# Substitutions in an antibody Fv against an archaeal ArsR-type protein

The starting design is an antibody Fv modelled against an archaeal HTH arsR-type domain-containing protein. All structures and binding changes here are computational predictions, not observations.

Target: MLTLSFSTLPELARLLSLLGNEQRLAVLGAITVEEKYAREIAEELGISRPLAAIYLRQLEKLGLAEGASLTSDEPPYLRRYYRAVPFEVVLNLDVITSLKRSKDETG

Starting design: VH: QVQLVQSGAEVKKPGSSVKVSCKASGGSFSDYFIHWVRQAPGQGLEYLGYIPTEYGNTNYNEKFKGRVTITADKSTSTAYMELSSLRSEDTAVYYCARSPINGKDFYLDYWGQGTMVTVSS VL: DVVMTQSPLSLPVTLGQPASISCRSSQSLLGGFGTNYLYWFQQRPGQSPRRLIYKASDRASGVPDRFSGSGSGTDFTLKISRVEAEDVGVYYCMQSVKMPLTFGQGTKLEIK

Here is the predicted structure of the unmutated complex.
């Protein structure tokens, strides 16, 4: 289980902003139980393949989704598939008050 | 080509803290996950945790229960690992290693040279 | 945590002969598309670990073809077809199915 930690309020705010998107959360939900190709995710959610790819890259940069490749002797020789990384975010007043407002705190 | 260069060896007293740096060159640092692994003398590899460098949302091995802090500075392409409340059992070589955000094909594909941390009474 | 168990822990080998190292995991490392998230690393004396194999059987760039990986699920094998002097060192398996990443205890390969 991944418990997300942060050093500053801007970092936390940035995470919450990214997770506060219904379709991006739906992408995570689609790959929580099983690994899927981007095409399958797009089809299940009724979104375009380019949009699914954008959401997946954002989640990958957070470490909340991971991709891997599958090779084949026949076309397509390389396909990528994705799985959600199990995670937890603890958000409460103690967390909020414990974080710095910036790296160079000026108050 | 990706390179990871770590800070030099350290000798510490029990109860103090150590902060090891890992400077990356080559590629795009914001697309790296920096992992930390240690190796006690004559022993195996033990995982400490990692940081996705773009958003700074760290993950720690529960074994280190609040003693480890991993950070990254995108402006200098440098990751840091700080271990507090040091004990003699923390004597080890500390390595940083990379994975790109493109997933499991590339876990720990480049390693730093290691930083020896010696904790002696 | 996923427990990784290697055998043997010490492997003396005659130069030019084959070597085989076993790794067993406490949980399946098999993904949904038949991919095993098992890695092999080599650590030569005094050096950092170096990745040899990923996905159980794929060689990393620059790794000689005398190194091969096989296995699926919970049982994996690293083979060296003809041991050379530079192969001396410790070999580790690793899994990436669950955090934290976990390693086997290591297998020390020596020339006898």
């Amino acid at each position: 289980m991944l418990t997300l930690s942060f050093s500053t309020l801007p970092e936390l705010a940035r995470l919450l902003s990214l997770l506060g998107n219904e379709q991006r959360l739906a992408v995570l939900g689609a790959i929580t139980v099983e690994e899927k190709y981007a095409r399958e995710i797009a089809e299940e959610l009724g979104i375009s393949r380019p949009l699914a790819a954008i959401y997946l890259r954002q989640l990958e940069k957070l470490g909340l989704a991971e991709g891997a490749s599958l090779t084949s002797d026949e076309p397509p020789y390389l396909r990528r598939y994705y799985r959600a990384v199990p995670f937890e975010v603890v958000l409460n007043l103690d967390v909020i008050t414990s974080l710095k407002r910036s790296k160079d705190e000026t108050g | 080509q990706v390179q990871l260069v770590q800070s030099g060896a350290e000798v510490k007293k029990p109860g103090s803290s150590v902060k090891v740096s890992c400077k990356a060159s080559g590629g795009s640092f914001s697309d790296y996950f920096i992992h930390w692994v240690r190796q006690a003398p004559g022993q195996g590899l033990e995982y400490l945790g990692y940081i996705p460098t773009e958003y700074g949302n760290t993950n720690y091995n529960e074994k280190f229960k609040g003693r480890v802090t991993i950070t990254a500075d995108k402006s200098t392409s440098t990751a840091y690992m700080e271990l507090s409340s040091l004990r003699s059992e923390d004597t080890a070589v500390y390595y940083c290693a990379r994975s790109p955000i493109n997933g499991k094909d590339f876990y720990l594909d480049y390693w730093g040279q290691g930083t020896m941390v010696t904790v002696s009474s | 945590d996923v427990v990784m168990t290697q055998s043997p822990l010490s492997l003396p080998v005659t130069l030019g002969q084959p070597a085989s190292i076993s790794c067993r995991s406490s949980q399946s490392l098999l993904g949904g598309f038949g991919t095993n998230y098992l890695y092999w690393f080599q650590q030569r004396p005094g050096q950092s670990p170096r990745r040899l194999i990923y996905k159980a059987s794929d060689r990393a760039s620059g790794v000689p073809d005398r190194f091969s990986g096989s296995g699926s699920g919970t049982d994996f094998t690293l083979k060296i077809s003809r041991v050379e002097a530079e192969d001396v060192g410790v070999y580790y398996c690793m899994q990436s199915v669950k955090m934290p990443l976990t390693f086997g205890q290591g297998t020390k390969l020596e020339i006898k």

Numbering is sequential along each chain and follows no antibody scheme.

Heavy-chain Y55 and N57, in CDR-H2, cover a largely hydrophobic patch that includes target F6, L18 and L62. Heavy-chain D31 pairs with target R57, while CDR-H3 reaches from target E60 and K61 to the strand bearing E66 and G67. Light-chain F33, in CDR-L1, lies against target E35, Y81 and their neighbours.

Each variant is built on and compared with the incumbent, the best design so far.

## Heavy-chain N57T/Y107F

Q: What follows from threonine in CDR-H2 and phenylalanine in CDR-H3?

A: Predicted binding is weaker. Heavy-chain N57 hydrogen-bonds to the backbone of target L62, and heavy-chain Y107 to target E66. The variant's placement is uncertain, but shortening one side chain and removing the other's hydroxyl could cost these bonds.

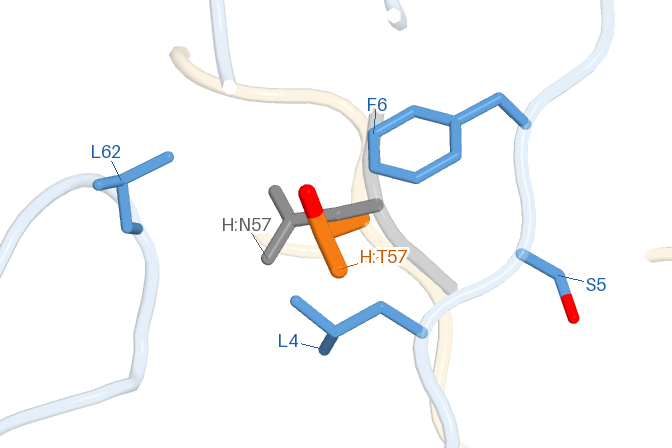
Heavy-chain N57T is overlaid on the earlier pose, with the old side chain gray, the new orange, and target residues including F6 and L62 blue. Here and below, any dashes link polar atoms that lie close in one sampled model; the discussion ignores those that don't recur across predictions.

## Heavy-chain T58I/D105T

Q: How do these β-branched replacements fare in CDR-H2 and CDR-H3?

A: They are predicted to impair binding. Heavy-chain T58 shares a backbone hydrogen bond with target S5, and heavy-chain D105 grazes target A68 and S69. Neither role obviously needs the original side chain, and without a reliable new structure the loss is unexplained.

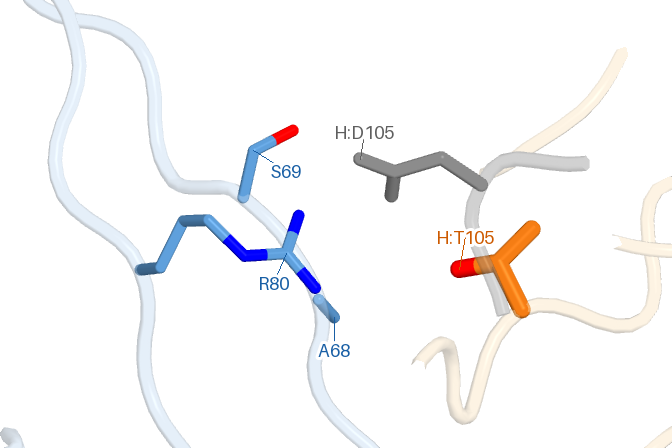
Heavy-chain D105T is overlaid on the earlier pose near target A68, S69 and R80.

## Heavy-chain I101R and light-chain T35W

Q: What do larger side chains do in CDR-H3 and CDR-L1?

A: The variant underperforms in silico. Heavy-chain I101 rests against target E60 and K61, and light-chain T35 hydrogen-bonds to target Y81. The new contacts are unresolved, though arginine may be repelled by target R57 and K61, and tryptophan replaces a small hydroxyl-bearing group with bulk.

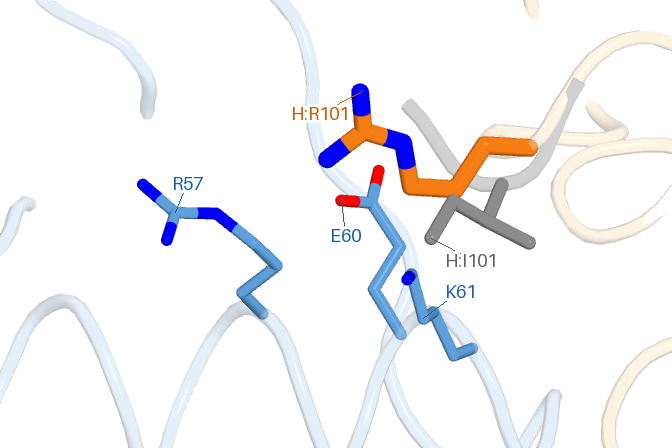
Heavy-chain I101R is shown with target R57, E60 and K61.

## Heavy-chain Y55F/G103T

Q: What if CDR-H2 loses a hydroxyl and CDR-H3 a glycine?

A: The pair is predicted to be deleterious. Heavy-chain Y55 nestles among target R14, L18, K61 and L62, while heavy-chain G103 skims target G67 and R80. No dependable structure emerges, so either the missing hydroxyl or a more restricted backbone could be responsible.

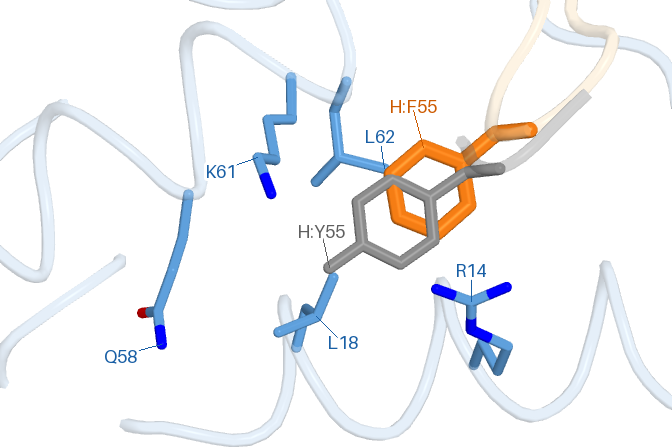
Heavy-chain Y55F is shown with target R14, L18, K61 and L62.

## Heavy-chain I101V/D105G

Q: How does CDR-H3 respond to smaller residues?

A: Predicted binding is stronger, and this variant becomes the incumbent. Heavy-chain V101 keeps isoleucine's contact with target K61, though not with E60. Heavy-chain G105 gives up aspartate's marginal contacts, and heavy-chain S30 gains a hydrogen bond to target K61. Removing a negative charge near target E66 may help, but the substitutions' effects cannot be separated.

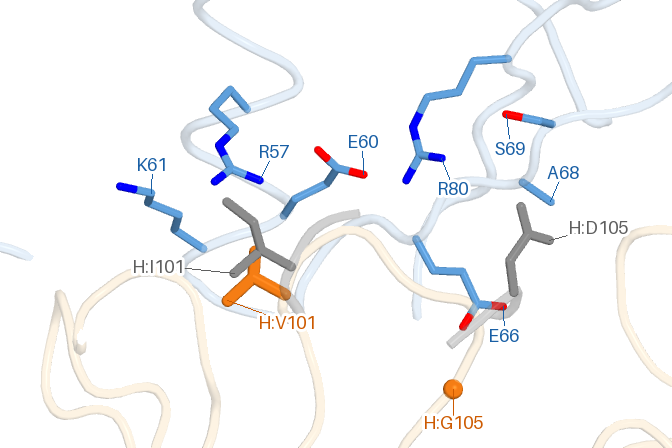
Heavy-chain I101V/D105G is shown with target E60, K61, E66, A68 and S69.

## Heavy-chain N57V/N102G/K104P

Q: What happens with valine in CDR-H2, and glycine and proline in CDR-H3?

A: The combination outperforms the incumbent in silico and replaces it. Heavy-chain V57 trades asparagine's contacts with target L62 for packing against L15, while staying against F6. Such nonpolar neighbours suit valine.

Heavy-chain G102 keeps the backbone hydrogen bond to target R80 and adds one to G67. Heavy-chain P104, like the lysine before it, makes little contact, so it may act by shaping the loop. Target E66 gains hydrogen bonds from heavy-chain G105 and light-chain Y37, although heavy-chain E54 loses its bonds to target R14. Credit belongs to the whole set.

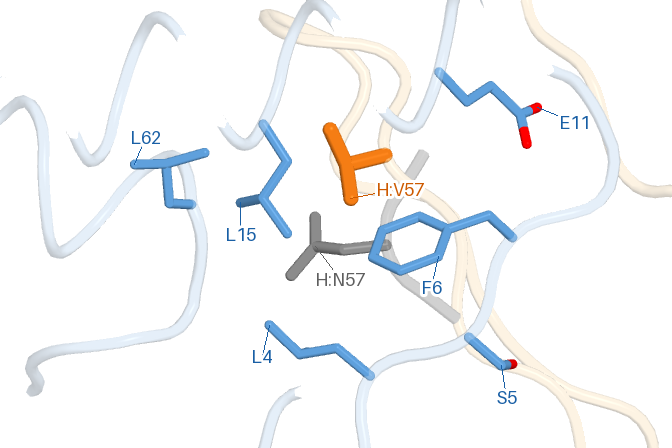
Heavy-chain N57V is shown with target L4, F6, L15 and L62.

## Heavy-chain Y55S and light-chain M99I

Q: What is the effect of serine in CDR-H2 with isoleucine in CDR-L3?

A: The pair is predicted to be severely damaging. Heavy-chain Y55 covers target L18, K61 and L62, and light-chain M99 meets target L2. The variant cannot be placed reliably, but serine probably leaves bare the surface that the ring buried.

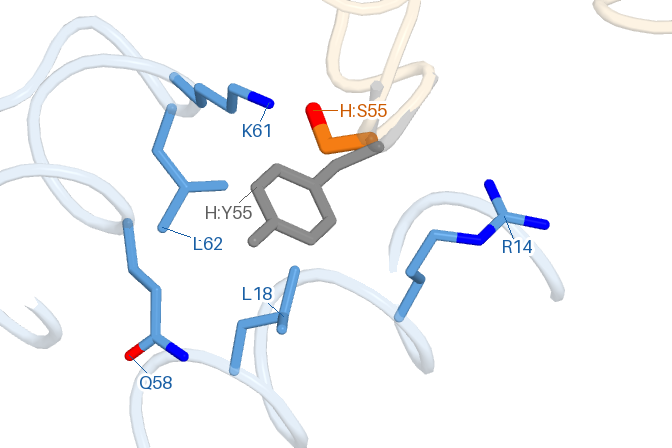
Heavy-chain Y55S is overlaid on the earlier pose near target R14, L18, K61 and L62.

## Heavy-chain S30W/P104H

Q: How do aromatic rings fare at these CDR-H1 and CDR-H3 positions?

A: Predicted binding is much weaker. Heavy-chain W30 finds no stable partner where serine brushed target K61, and heavy-chain H104, like proline, only grazes target E66 and G67. The Fv shifts, and heavy-chain G102 loses its backbone bond to target G67, suggesting that proline supported the loop's shape.

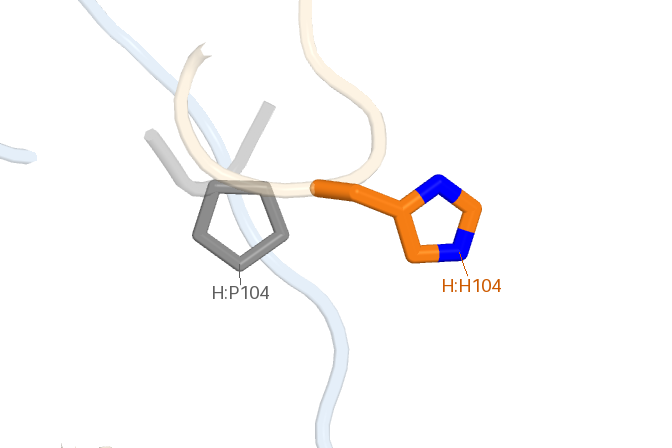
Heavy-chain P104H is shown with the old binder overlaid on the new pose and no target residue near enough to draw.

## Heavy-chain D31G/P104L

Q: What comes of glycine in CDR-H1 and leucine in CDR-H3?

A: This variant underperforms by a wide margin in silico. Heavy-chain G31 cannot keep aspartate's salt bridge to target R57. The Fv sits differently, with heavy-chain L104 against target V33, E34 and R83, away from proline's place beside E66 and G67. Losing both a charge pair and a loop constraint may undermine the earlier arrangement.

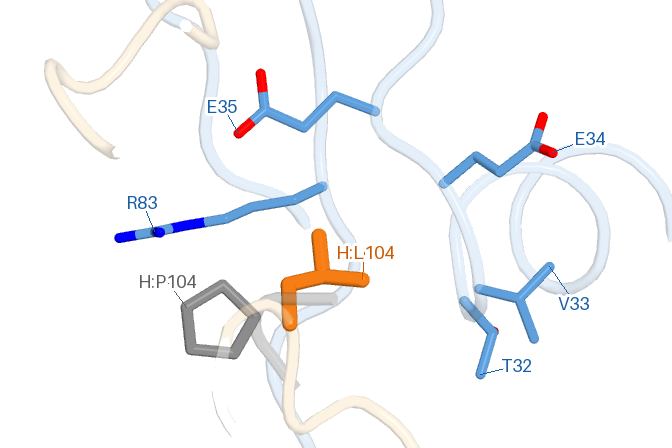
Heavy-chain P104L is shown near target V33, E34 and R83, with the old binder overlaid on the new pose.

## Heavy-chain F33N/P104H and light-chain K98M

Q: How does this change across CDR-H1, CDR-H3 and CDR-L3 compare?

A: It is predicted to impair binding greatly. Heavy-chain N33 loses phenylalanine's packing against target K61 and G63, and light-chain M98 loses lysine's faint contact with target M1. Heavy-chain H104 reaches target A68, but the Fv shifts and light-chain F33 leaves target E66 and G67. Lost aromatic packing and altered loop shape may both contribute.

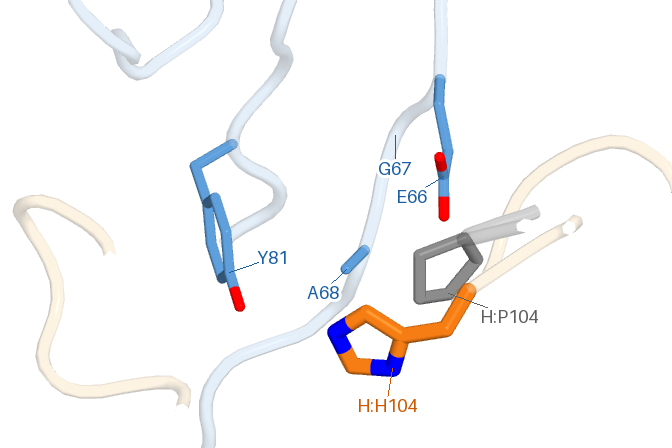
Heavy-chain P104H is shown with target E66, G67, A68 and Y81.

## Heavy-chain T58S/P104H

Q: What if the histidine comes with serine in CDR-H2?

A: Predicted binding is again far weaker. Heavy-chain S58 makes a backbone hydrogen bond with target S5, which threonine only brushed in the incumbent. Heavy-chain H104 stays peripheral, yet the Fv shifts and heavy-chain G102 loses its bond to target G67. With so mild a companion substitution, losing proline is the likelier cause.

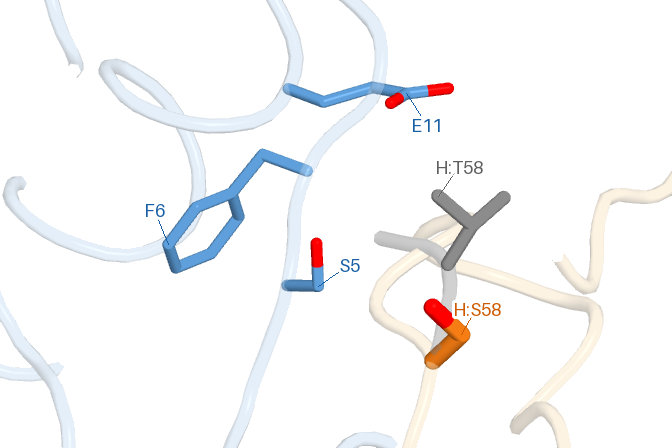
Heavy-chain T58S is shown with target S5, F6 and E11.

## Heavy-chain D31E/G105K

Q: What do a longer acid in CDR-H1 and a lysine in CDR-H3 bring?

A: Together they are predicted to be deleterious. Heavy-chain E31 keeps the salt bridge to target R57 and also reaches K61. Heavy-chain K105 lies against target E66 but lacks glycine's backbone bond to it, and light-chain Y37 loses its packing there. Disturbing this region may outweigh the extra charge pairing.

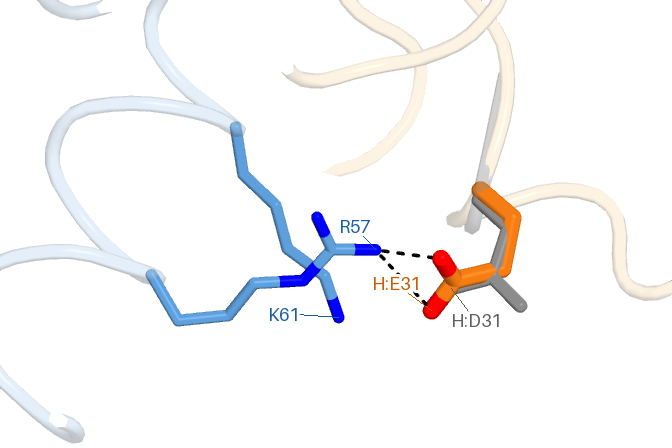
Heavy-chain D31E is shown with target R57 and K61.

## Heavy-chain P104L and light-chain K98F

Q: How do leucine in CDR-H3 and phenylalanine in CDR-L3 perform?

A: They are predicted to be highly damaging. Heavy-chain P104 only skims target E66 and G67, as light-chain K98 does target M1, and the new arrangement is uncertain. These contacts do not explain the loss, though it fits a structural role for proline.

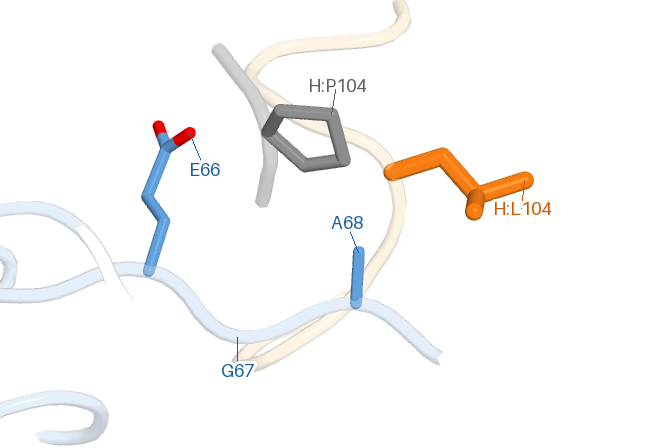
Heavy-chain P104L is shown with target E66, G67 and A68.

## Heavy-chain T58Y/G105N

Q: What results from tyrosine in CDR-H2 and asparagine in CDR-H3?

A: The variant underperforms sharply in silico. Heavy-chain Y58 engages target S5 and F6 more closely than threonine did, but heavy-chain N105 loses glycine's bond to target E66. The Fv shifts, breaking the links from heavy-chain D31 and G102 to target R57 and G67, respectively. The loop may need a backbone shape that glycine adopts most easily.

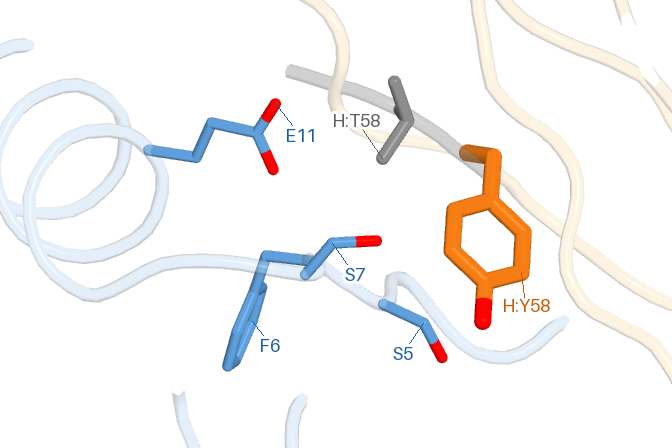
Heavy-chain T58Y is shown with target S5, F6, S7 and E11.

## Heavy-chain P52Q/Y55N and light-chain Y37F

Q: What if CDR-H2 takes amides while CDR-L1 loses a hydroxyl?

A: Predicted binding is much weaker. Heavy-chain P52 borders target K61 and L62, which heavy-chain Y55 covers, and light-chain Y37 hydrogen-bonds to target E66. No trustworthy structure is available, but asparagine is unlikely to replace the ring's packing, and phenylalanine cannot make that hydrogen bond.

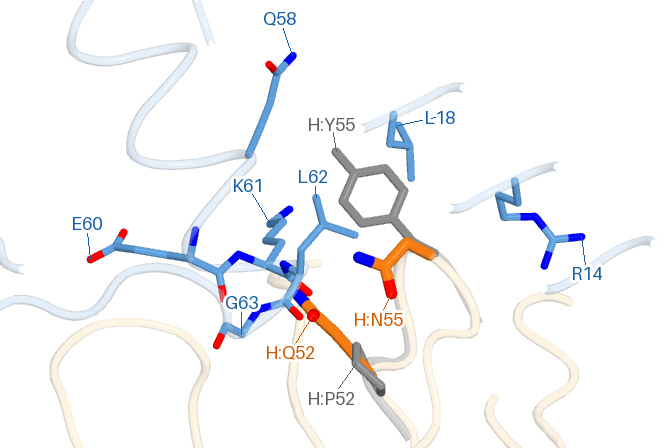
Heavy-chain P52Q/Y55N is overlaid on the earlier pose near target R14, L18, K61 and L62.

## Light-chain G32S/T35L

Q: How does CDR-L1 respond to serine and leucine?

A: The pair is predicted to be advantageous and is carried forward. Light-chain S32 rests against target R83, which glycine only grazed. Light-chain L35 just reaches target A68, where the incumbent's threonine had no stable contact. A snugger edge may explain the gain, though contacts also change farther away: heavy-chain E54 regains its backbone bond to target R14, while heavy-chain K74 brings a like charge near that arginine.

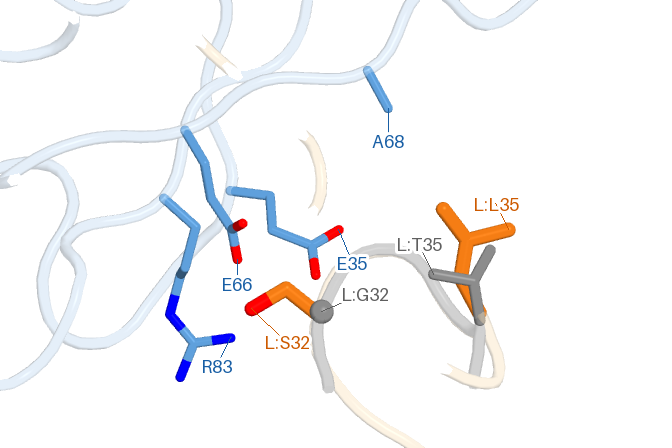
Light-chain G32S/T35L is shown with target E35, E66, A68 and R83.

## Heavy-chain N57V/I101V/N102G/K104P/D105G and light-chain G32S/T35L

These substitutions define the best design of the series. Its predicted binding is far stronger than that of the starting design, and its interface is modelled with confidence.

Final design: VH: QVQLVQSGAEVKKPGSSVKVSCKASGGSFSDYFIHWVRQAPGQGLEYLGYIPTEYGVTNYNEKFKGRVTITADKSTSTAYMELSSLRSEDTAVYYCARSPVGGPGFYLDYWGQGTMVTVSS VL: DVVMTQSPLSLPVTLGQPASISCRSSQSLLGSFGLNYLYWFQQRPGQSPRRLIYKASDRASGVPDRFSGSGSGTDFTLKISRVEAEDVGVYYCMQSVKMPLTFGQGTKLEIK

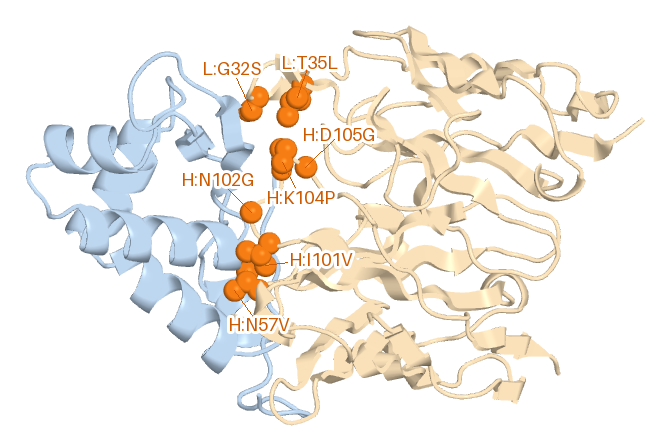
The whole final complex is shown with the target pale blue, the binder pale orange, and side chains that differ from the start as orange spheres.

## What this target wants from a binder

Every variant combines substitutions, so preferences at single positions are inferences.

On the target's hydrophobic patch, the predictions favor tyrosine at heavy-chain 55, over target L18 and L62, and a small nonpolar valine at heavy-chain 57, against target L4, F6 and L15. Alongside, they favor an aromatic ring at heavy-chain 33 for target K61 and G63, and aspartate at heavy-chain 31 for target R57.

Along the target's strand, they favor a CDR-H3 that binds through its backbone. Compact heavy-chain V101 leads into G102 and G105, which bond to target G67, R80 and E66, while heavy-chain P104 probably holds the loop's shape. Light-chain F33 spreads over the neighbouring strands, light-chain Y37 offers a hydroxyl to target E66, and light-chain S32 and L35 are favored together at the edge.

The predictions argue against replacing heavy-chain P104 or Y55, adding a side chain at heavy-chain 105, or placing a long cation at heavy-chain 101. They also disfavor new local contacts that come at the expense of CDR-H3's backbone bonds to target E66 and G67.